# Single replacements in an 80-residue minibinder against the sporulation protein Cse60

## The target and its site

The target was Cse60, a sporulation protein from *Paenibacillus*; the sequence used may represent one domain of it. All structures and binding outcomes in this section were computed by models, and none was measured in an experiment.

Target sequence: MQVNNYASDLAVKTFESAETSDIEQQINIWMLAYPHMFVTGIEISTSIHPQTHETQYIAVIVYQPSEQNEI

The site considered here combines one face of a helix, from T20 to M31, with neighbouring strands that run from I42 to H49 and from H53 to Y57, and with the loop residue P50. Much of this surface is greasy: I23, I27, M31, I42, I44 and I48 all offer hydrophobic side chains. Polar groups are mixed among them, notably E24, N28, T46 and Y57.

The binder was a minibinder of 80 residues.

Starting sequence: SRERERERERLRPIARLLARDALDSDDEPQEIEFELDGRRFVAHLNAMNINGVRYGIASIYDADAPGEIVASSVSSRPVN

No binding pose could be modelled with confidence for this starting design, so its contacts were unknown. Each variant below was built from the current lead, meaning the best design at that point, and a replacement was carried forward only when it was predicted to improve binding.

## N46M

The sequence containing N to M at position 46 was predicted to bind the target more loosely than the current lead, and N46 was kept. The position lies in the binder's second strand. The change exchanged a polar side chain for a long, flexible, hydrophobic one. Neither version gave a reliable pose, so the contacts cannot explain the loss.

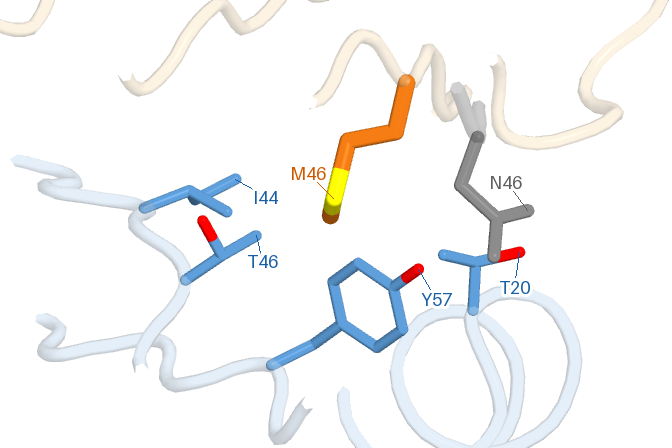
Close-up of N46M, with the old side chain in gray, the new one in orange and target residues T20, I44, T46 and Y57 in blue. Each close-up shows one of several predicted models, with close polar atoms joined by dashes; the text follows the consensus of the predictions, so the two can differ.

## H44Y

Carrying H to Y at position 44, the binder was predicted to form a weaker interaction with the target than the current lead did, and H44 stayed. This residue is also in the second strand. Tyrosine is larger than histidine and keeps an aromatic ring, but with no dependable pose before or after, the cause remained open.

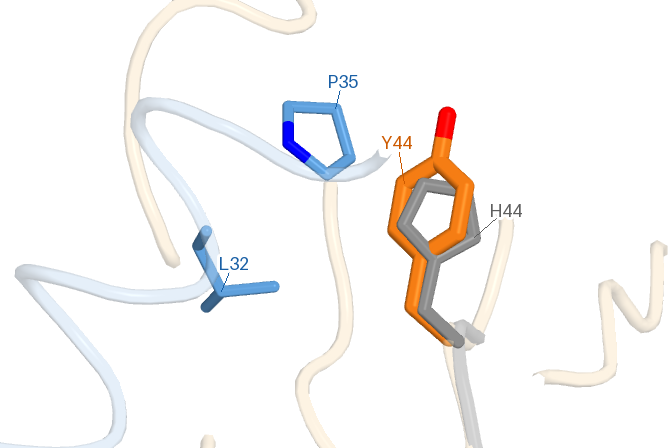
Close-up of H44Y, with the old binder laid onto the new pose and target residues L32 and P35 drawn.

## I57V

With I to V at position 57, in the third strand, predicted binding came out about equal to that of the current lead, so I57 was retained. The two side chains are both branched and hydrophobic, and differ by a single carbon. That similarity may account for the result, although no contacts could be assigned with confidence to either.

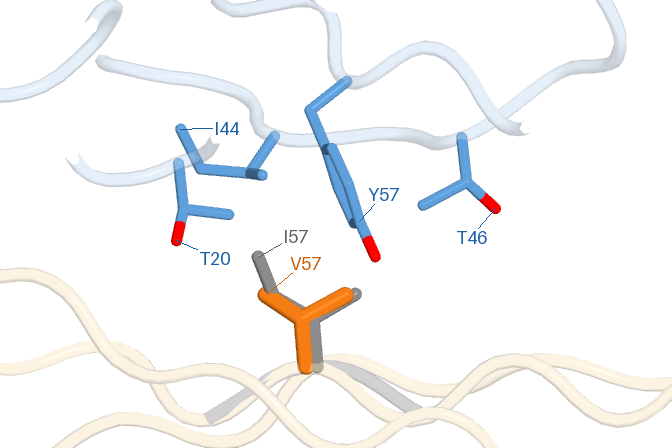
Close-up of I57V, with target residues T20, I44, T46 and Y57 drawn.

## N46I

When N to I was introduced at position 46, the predicted verdict for binding was improvement, and I46 was carried forward. The model now placed the binder with confidence, and I46 packed against the target's T20 and Y57. A compact hydrophobic side chain probably suited this spot better than the polar asparagine, since it could rest against the ring of Y57 and the methyl group of T20.

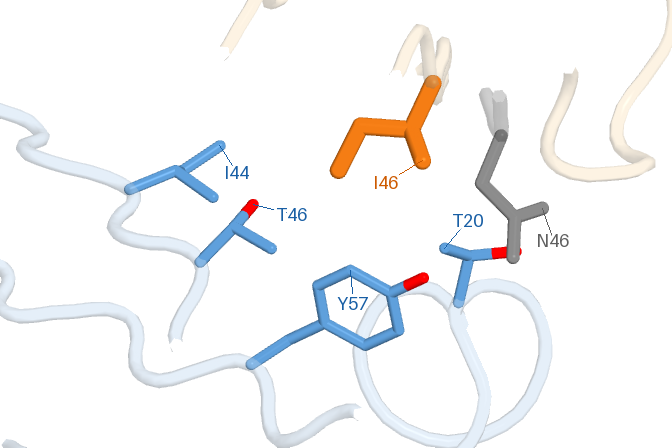
Close-up of N46I, with target residues T20, I44, T46 and Y57 drawn.

## S59Q

The sequence containing S to Q at position 59 was predicted to bind the target much more loosely, and S59 was kept. In the current lead this third-strand serine only brushed the target's T46. With glutamine there, the confident pose disappeared. The longer side chain may have been too bulky for the space beside T46.

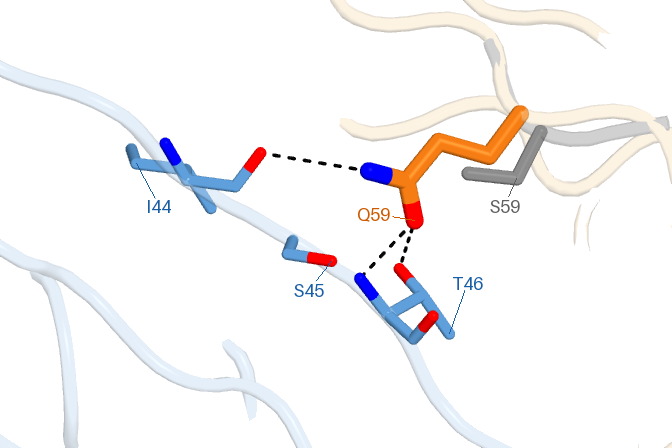
Close-up of S59Q, with target residues I44, S45 and T46 drawn.

## A63P

Carrying A to P at position 63, the binder was predicted to form a stronger interaction with the target than the current lead did, and P63 was carried forward. This loop residue had no lasting contact with the target in either version, so the interface does not explain the gain. Proline restricts the backbone, and a stiffer loop is one possible reason.

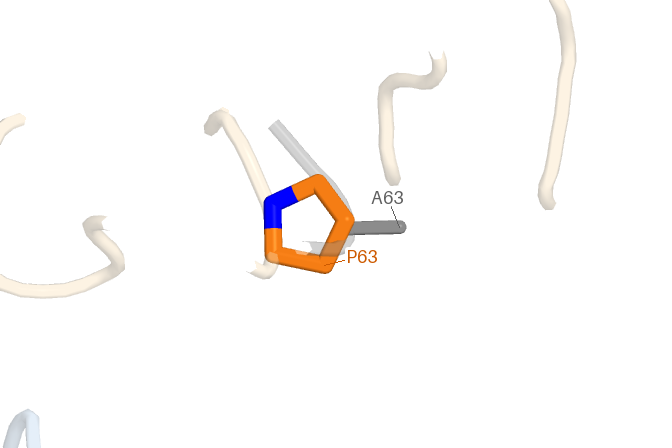
Close-up of A63P, where no target residue is close enough to be drawn.

## M48F

With M to F at position 48, predicted binding came out weaker than for the current lead, and M48 was retained. In the second strand, M48 had packed against the target's I23, E24 and I44. F48 kept E24 and I44 but lost I23, and the binder's Y55 also lost its packing on I44. The rigid ring apparently filled this spot less well than the flexible methionine.

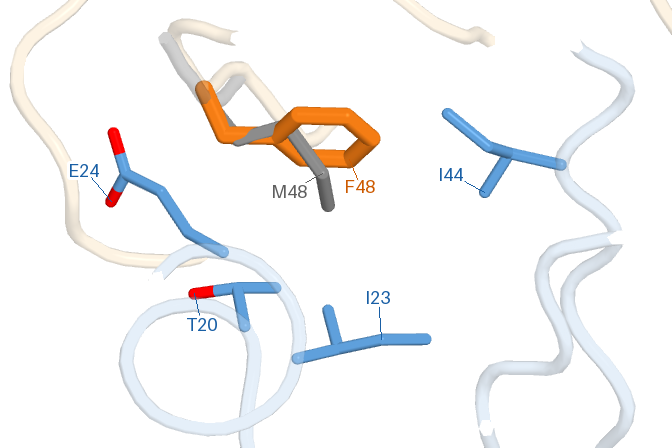
Close-up of M48F, with target residues T20, I23, E24 and I44 drawn.

## G67F

When G to F was introduced at position 67, the predicted verdict for binding was impairment, and G67 was kept. The loop glycine had made only light contact with the target's I48 and P50, whereas F67 packed firmly on P50. The added contact did not bring a predicted benefit, and the contacts alone do not show why.

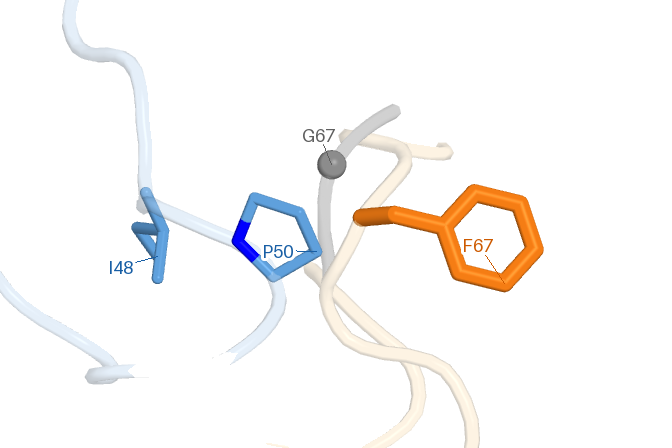
Close-up of G67F, with target residues I48 and P50 drawn.

## I50A

The sequence containing I to A at position 50 was predicted to bind the target much more loosely, and I50 stayed. This second-strand isoleucine had packed on the target's I27 and M31, both hydrophobic. With alanine, no confident pose remained. The small methyl group probably left too little greasy surface to cover the two helix residues.

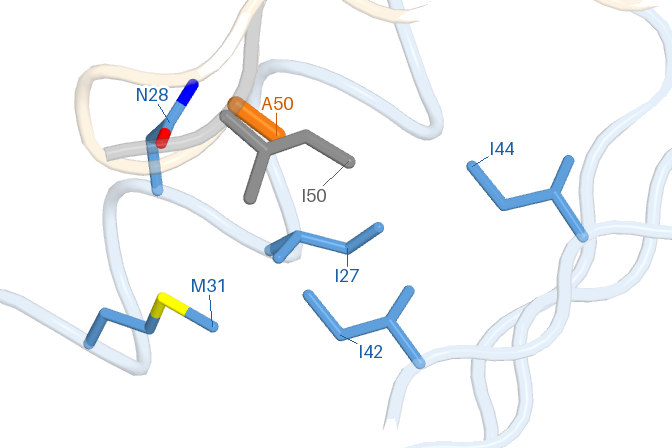
Close-up of I50A, with the variant laid onto the earlier design's pose and target residues I27, N28, M31, I42 and I44 drawn.

## V74I

Carrying V to I at position 74, the binder was predicted to form a stronger interaction than the current lead did, and I74 was carried forward. V74, in the fourth strand, had only grazed the target's I44; I74 packed on it properly. Elsewhere, the binder's Y55 gained packing on I42. The fuller hydrophobic contact may have contributed, but the contacts do not prove it.

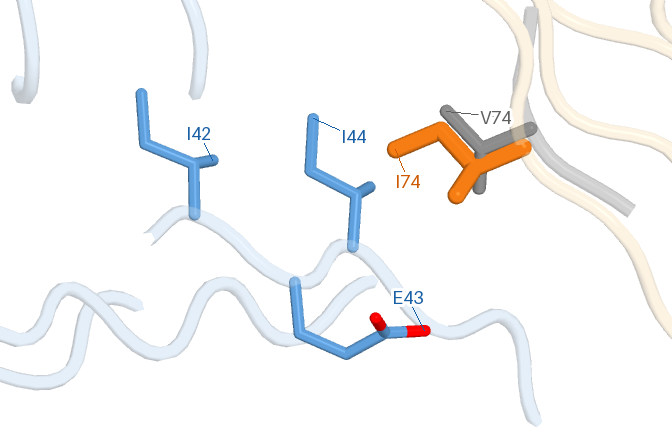
Close-up of V74I, with target residues I42, E43 and I44 drawn.

## E31R

With E to R at position 31, predicted binding came out about equal to that of the current lead, and E31 was retained. The replacement reversed the charge of a first-strand residue, yet neither side chain held a steady contact with the target. This absence of contact is probably why the change mattered so little.

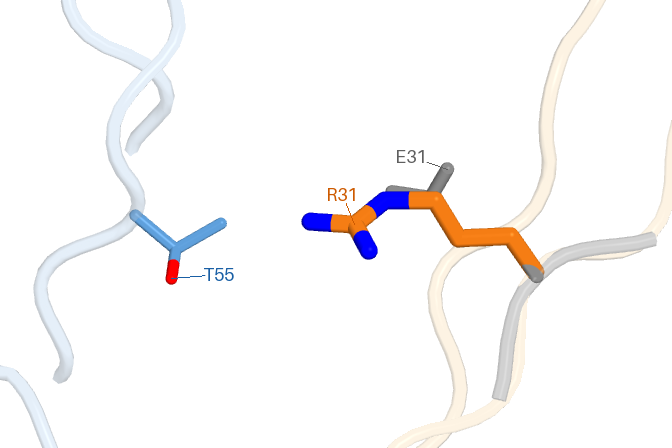
Close-up of E31R, with target residue T55 drawn.

## M48F, with I74 in place

When M to F was introduced again at position 48, now beside I74, the predicted verdict for binding was impairment, and M48 was kept. F48 once more held E24 and I44 while giving up I23. This time the neighbouring loss was the packing of the binder's I74 on I44. The phenylalanine seems to have been a poor fit in both backgrounds.

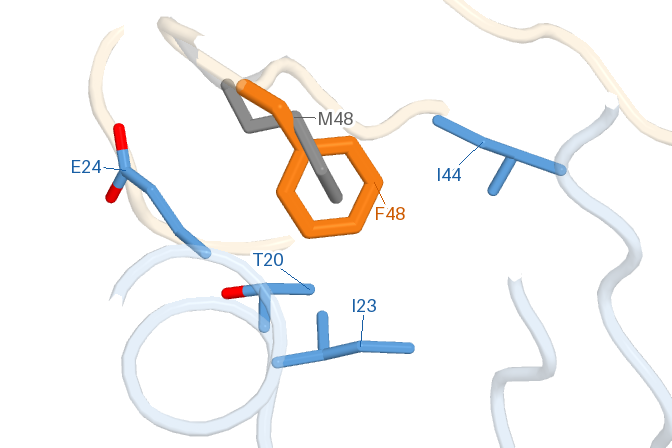
Close-up of M48F in the later lead, with target residues T20, I23, E24 and I44 drawn.

## I74T

The sequence containing I to T at position 74 was predicted to bind the target with unchanged tightness, so I74 stayed. Threonine is smaller and more polar, and it lost the steady packing on the target's I44. Since predicted binding hardly moved, that one contact was apparently not decisive.

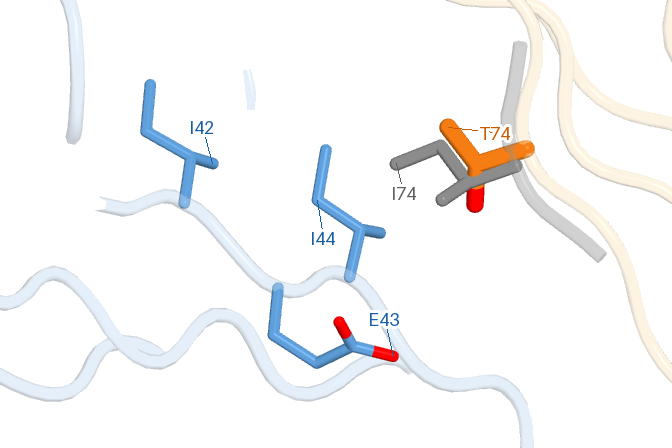
Close-up of I74T, with target residues I42, E43 and I44 drawn.

## M48R

Carrying M to R at position 48, the binder was predicted to form a much weaker interaction with the target than the current lead did, and M48 was kept. The confident pose was lost. Arginine carries a positive charge, and its possible attraction to E24 evidently did not make up for placing that charge close to the hydrophobic I23 and I44.

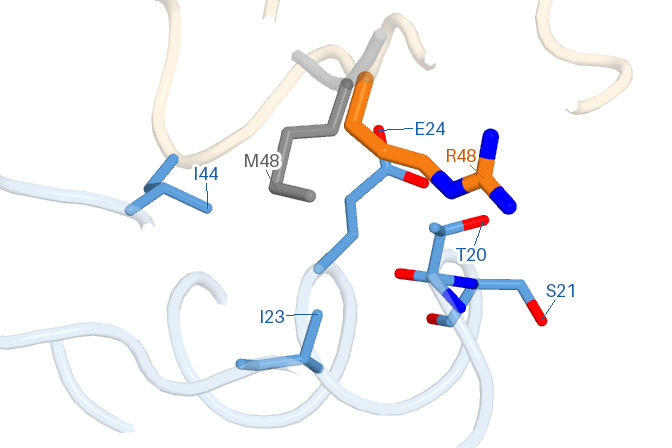
Close-up of M48R, with the variant laid onto the earlier design's pose and target residues T20, S21, I23, E24 and I44 drawn.

## N51Q

With N to Q at position 51, predicted binding came out about equal to that of the current lead, and N51 was retained. In both versions, this loop residue's backbone hydrogen-bonded to the target's N28 and its side chain packed on M31. Glutamine is one carbon longer but has the same amide group, which fits the unchanged contacts.

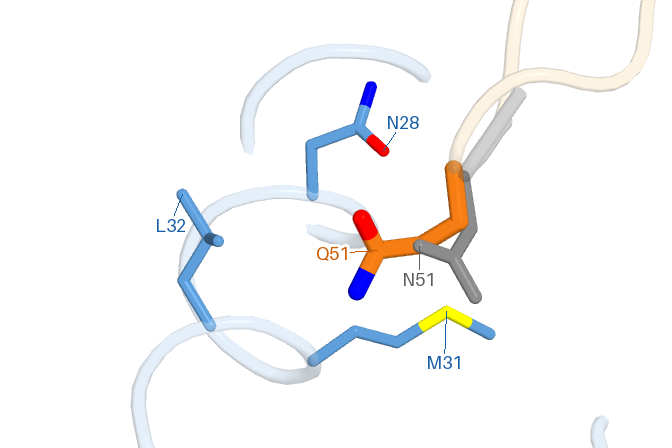
Close-up of N51Q, with target residues N28, M31 and L32 drawn.

## I57A

When I to A was introduced at position 57, the predicted verdict for binding was severe impairment, and I57 stayed. A57 still touched the target's I44, but the hydrogen bond between the binder's S59 and T46 was lost. New packing by the binder's P29 on Y57, I46 on I44 and I50 on I42 did not compensate. Alanine probably supplied too little hydrophobic bulk.

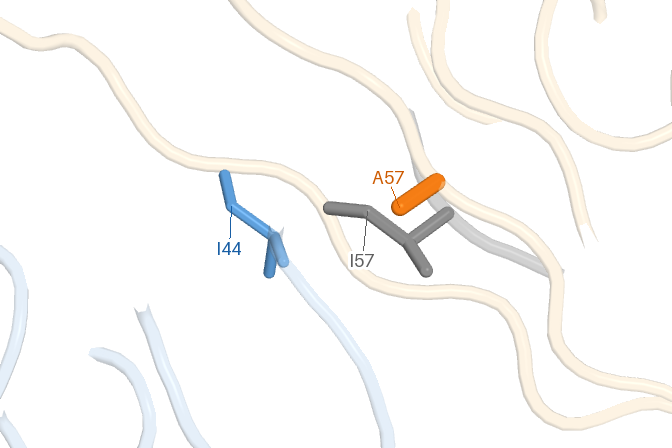
Close-up of I57A, with target residue I44 drawn.

## I46K

The sequence containing I to K at position 46 was predicted to bind the target much more loosely, and I46 was kept. The isoleucine's packing on T20 and Y57 went, along with the confident pose. A charged lysine was probably a poor substitute for a hydrophobic side chain here.

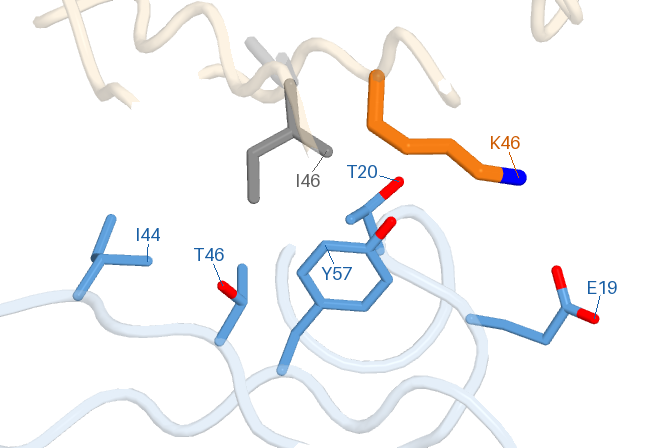
Close-up of I46K, with target residues E19, T20, I44, T46 and Y57 drawn.

## I46M

Carrying I to M at position 46, the binder was predicted to form a weaker interaction than the current lead did, and I46 stayed. M46 still packed on T20 and Y57, but the binder's M48 lost its contact with I23. The more flexible methionine may have disturbed its neighbour, so hydrophobic character alone was not enough at this position.

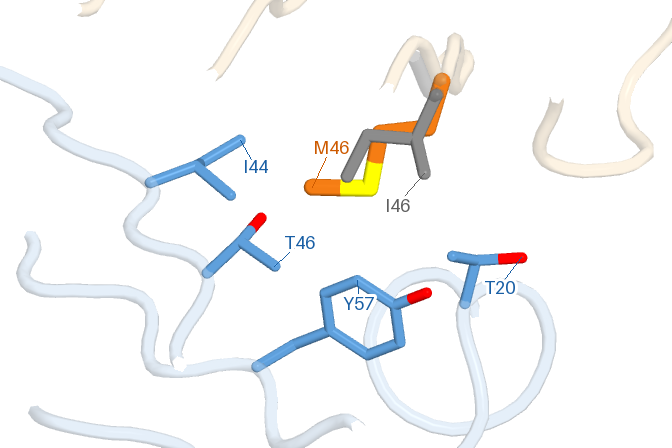
Close-up of I46M, with target residues T20, I44, T46 and Y57 drawn.

## I74M

With I to M at position 74, predicted binding came out stronger than for the current lead, and M74 was carried forward. Both side chains packed on the target's I44, so the listed contacts do not explain the gain. Methionine is longer and more flexible, which may have helped it settle against the surface.

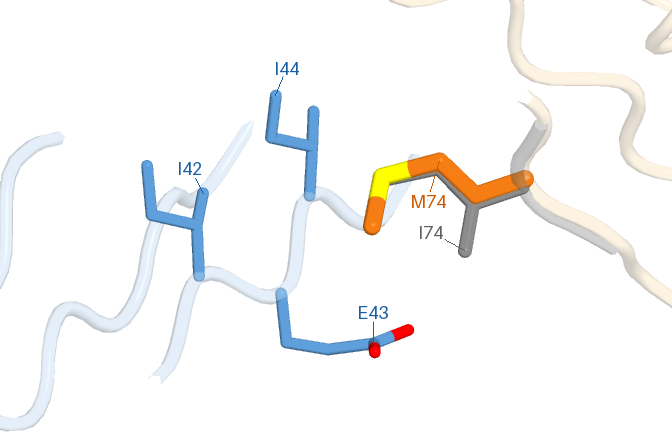
Close-up of I74M, with target residues I42, E43 and I44 drawn.

## The overall best design

The best design carried I46, P63 and M74 in place of the starting N46, A63 and V74. Its predicted binding was far stronger than that of the starting design, and its interface was modelled with confidence.

Final sequence: SRERERERERLRPIARLLARDALDSDDEPQEIEFELDGRRFVAHLIAMNINGVRYGIASIYDPDAPGEIVASSMSSRPVN

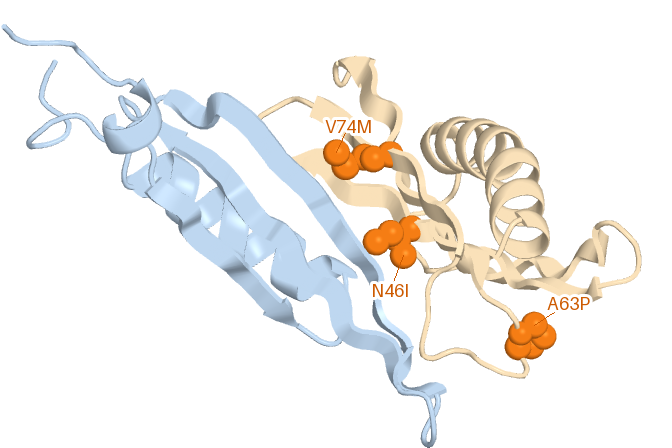
The whole final complex, with the target in pale blue, the binder in pale orange and the side chains that differ from the start shown as orange spheres.

## What this target wants from a binder

The predictions favored a binder whose second strand lays hydrophobic side chains across the target's helix and adjoining strand. Position 46 called for isoleucine against T20 and Y57: asparagine and methionine were predicted to be weaker, and lysine much weaker. Position 48 favored methionine, which reached I23, E24 and I44 together; phenylalanine fell short in two backgrounds, and arginine did worse. Position 50 needed more bulk than alanine to cover I27 and M31.

In the third strand, position 57 appeared to need a branched hydrophobic residue facing I44. Valine matched isoleucine in an early background, whereas alanine was much weaker in a later one. Serine at position 59 was best left small. In the fourth strand, methionine at position 74 gave the best prediction, but threonine equalled isoleucine there, so packing on I44 cannot be the whole explanation.

Backbone hydrogen bonds also supported the final model, from the binder's N49 to E24 and N28, and from N51 to N28. N51 tolerated glutamine, which preserved its bond. Away from the contacts, proline at position 63 was favored for reasons the interface does not reveal, and the charge at position 31 made little difference.

The predictions therefore advise against charge at positions 46 and 48, against trimming positions 50 and 57 to alanine, and against added bulk at positions 59 and 67. They also caution that a new contact is not a gain in itself, as phenylalanine at position 67 showed.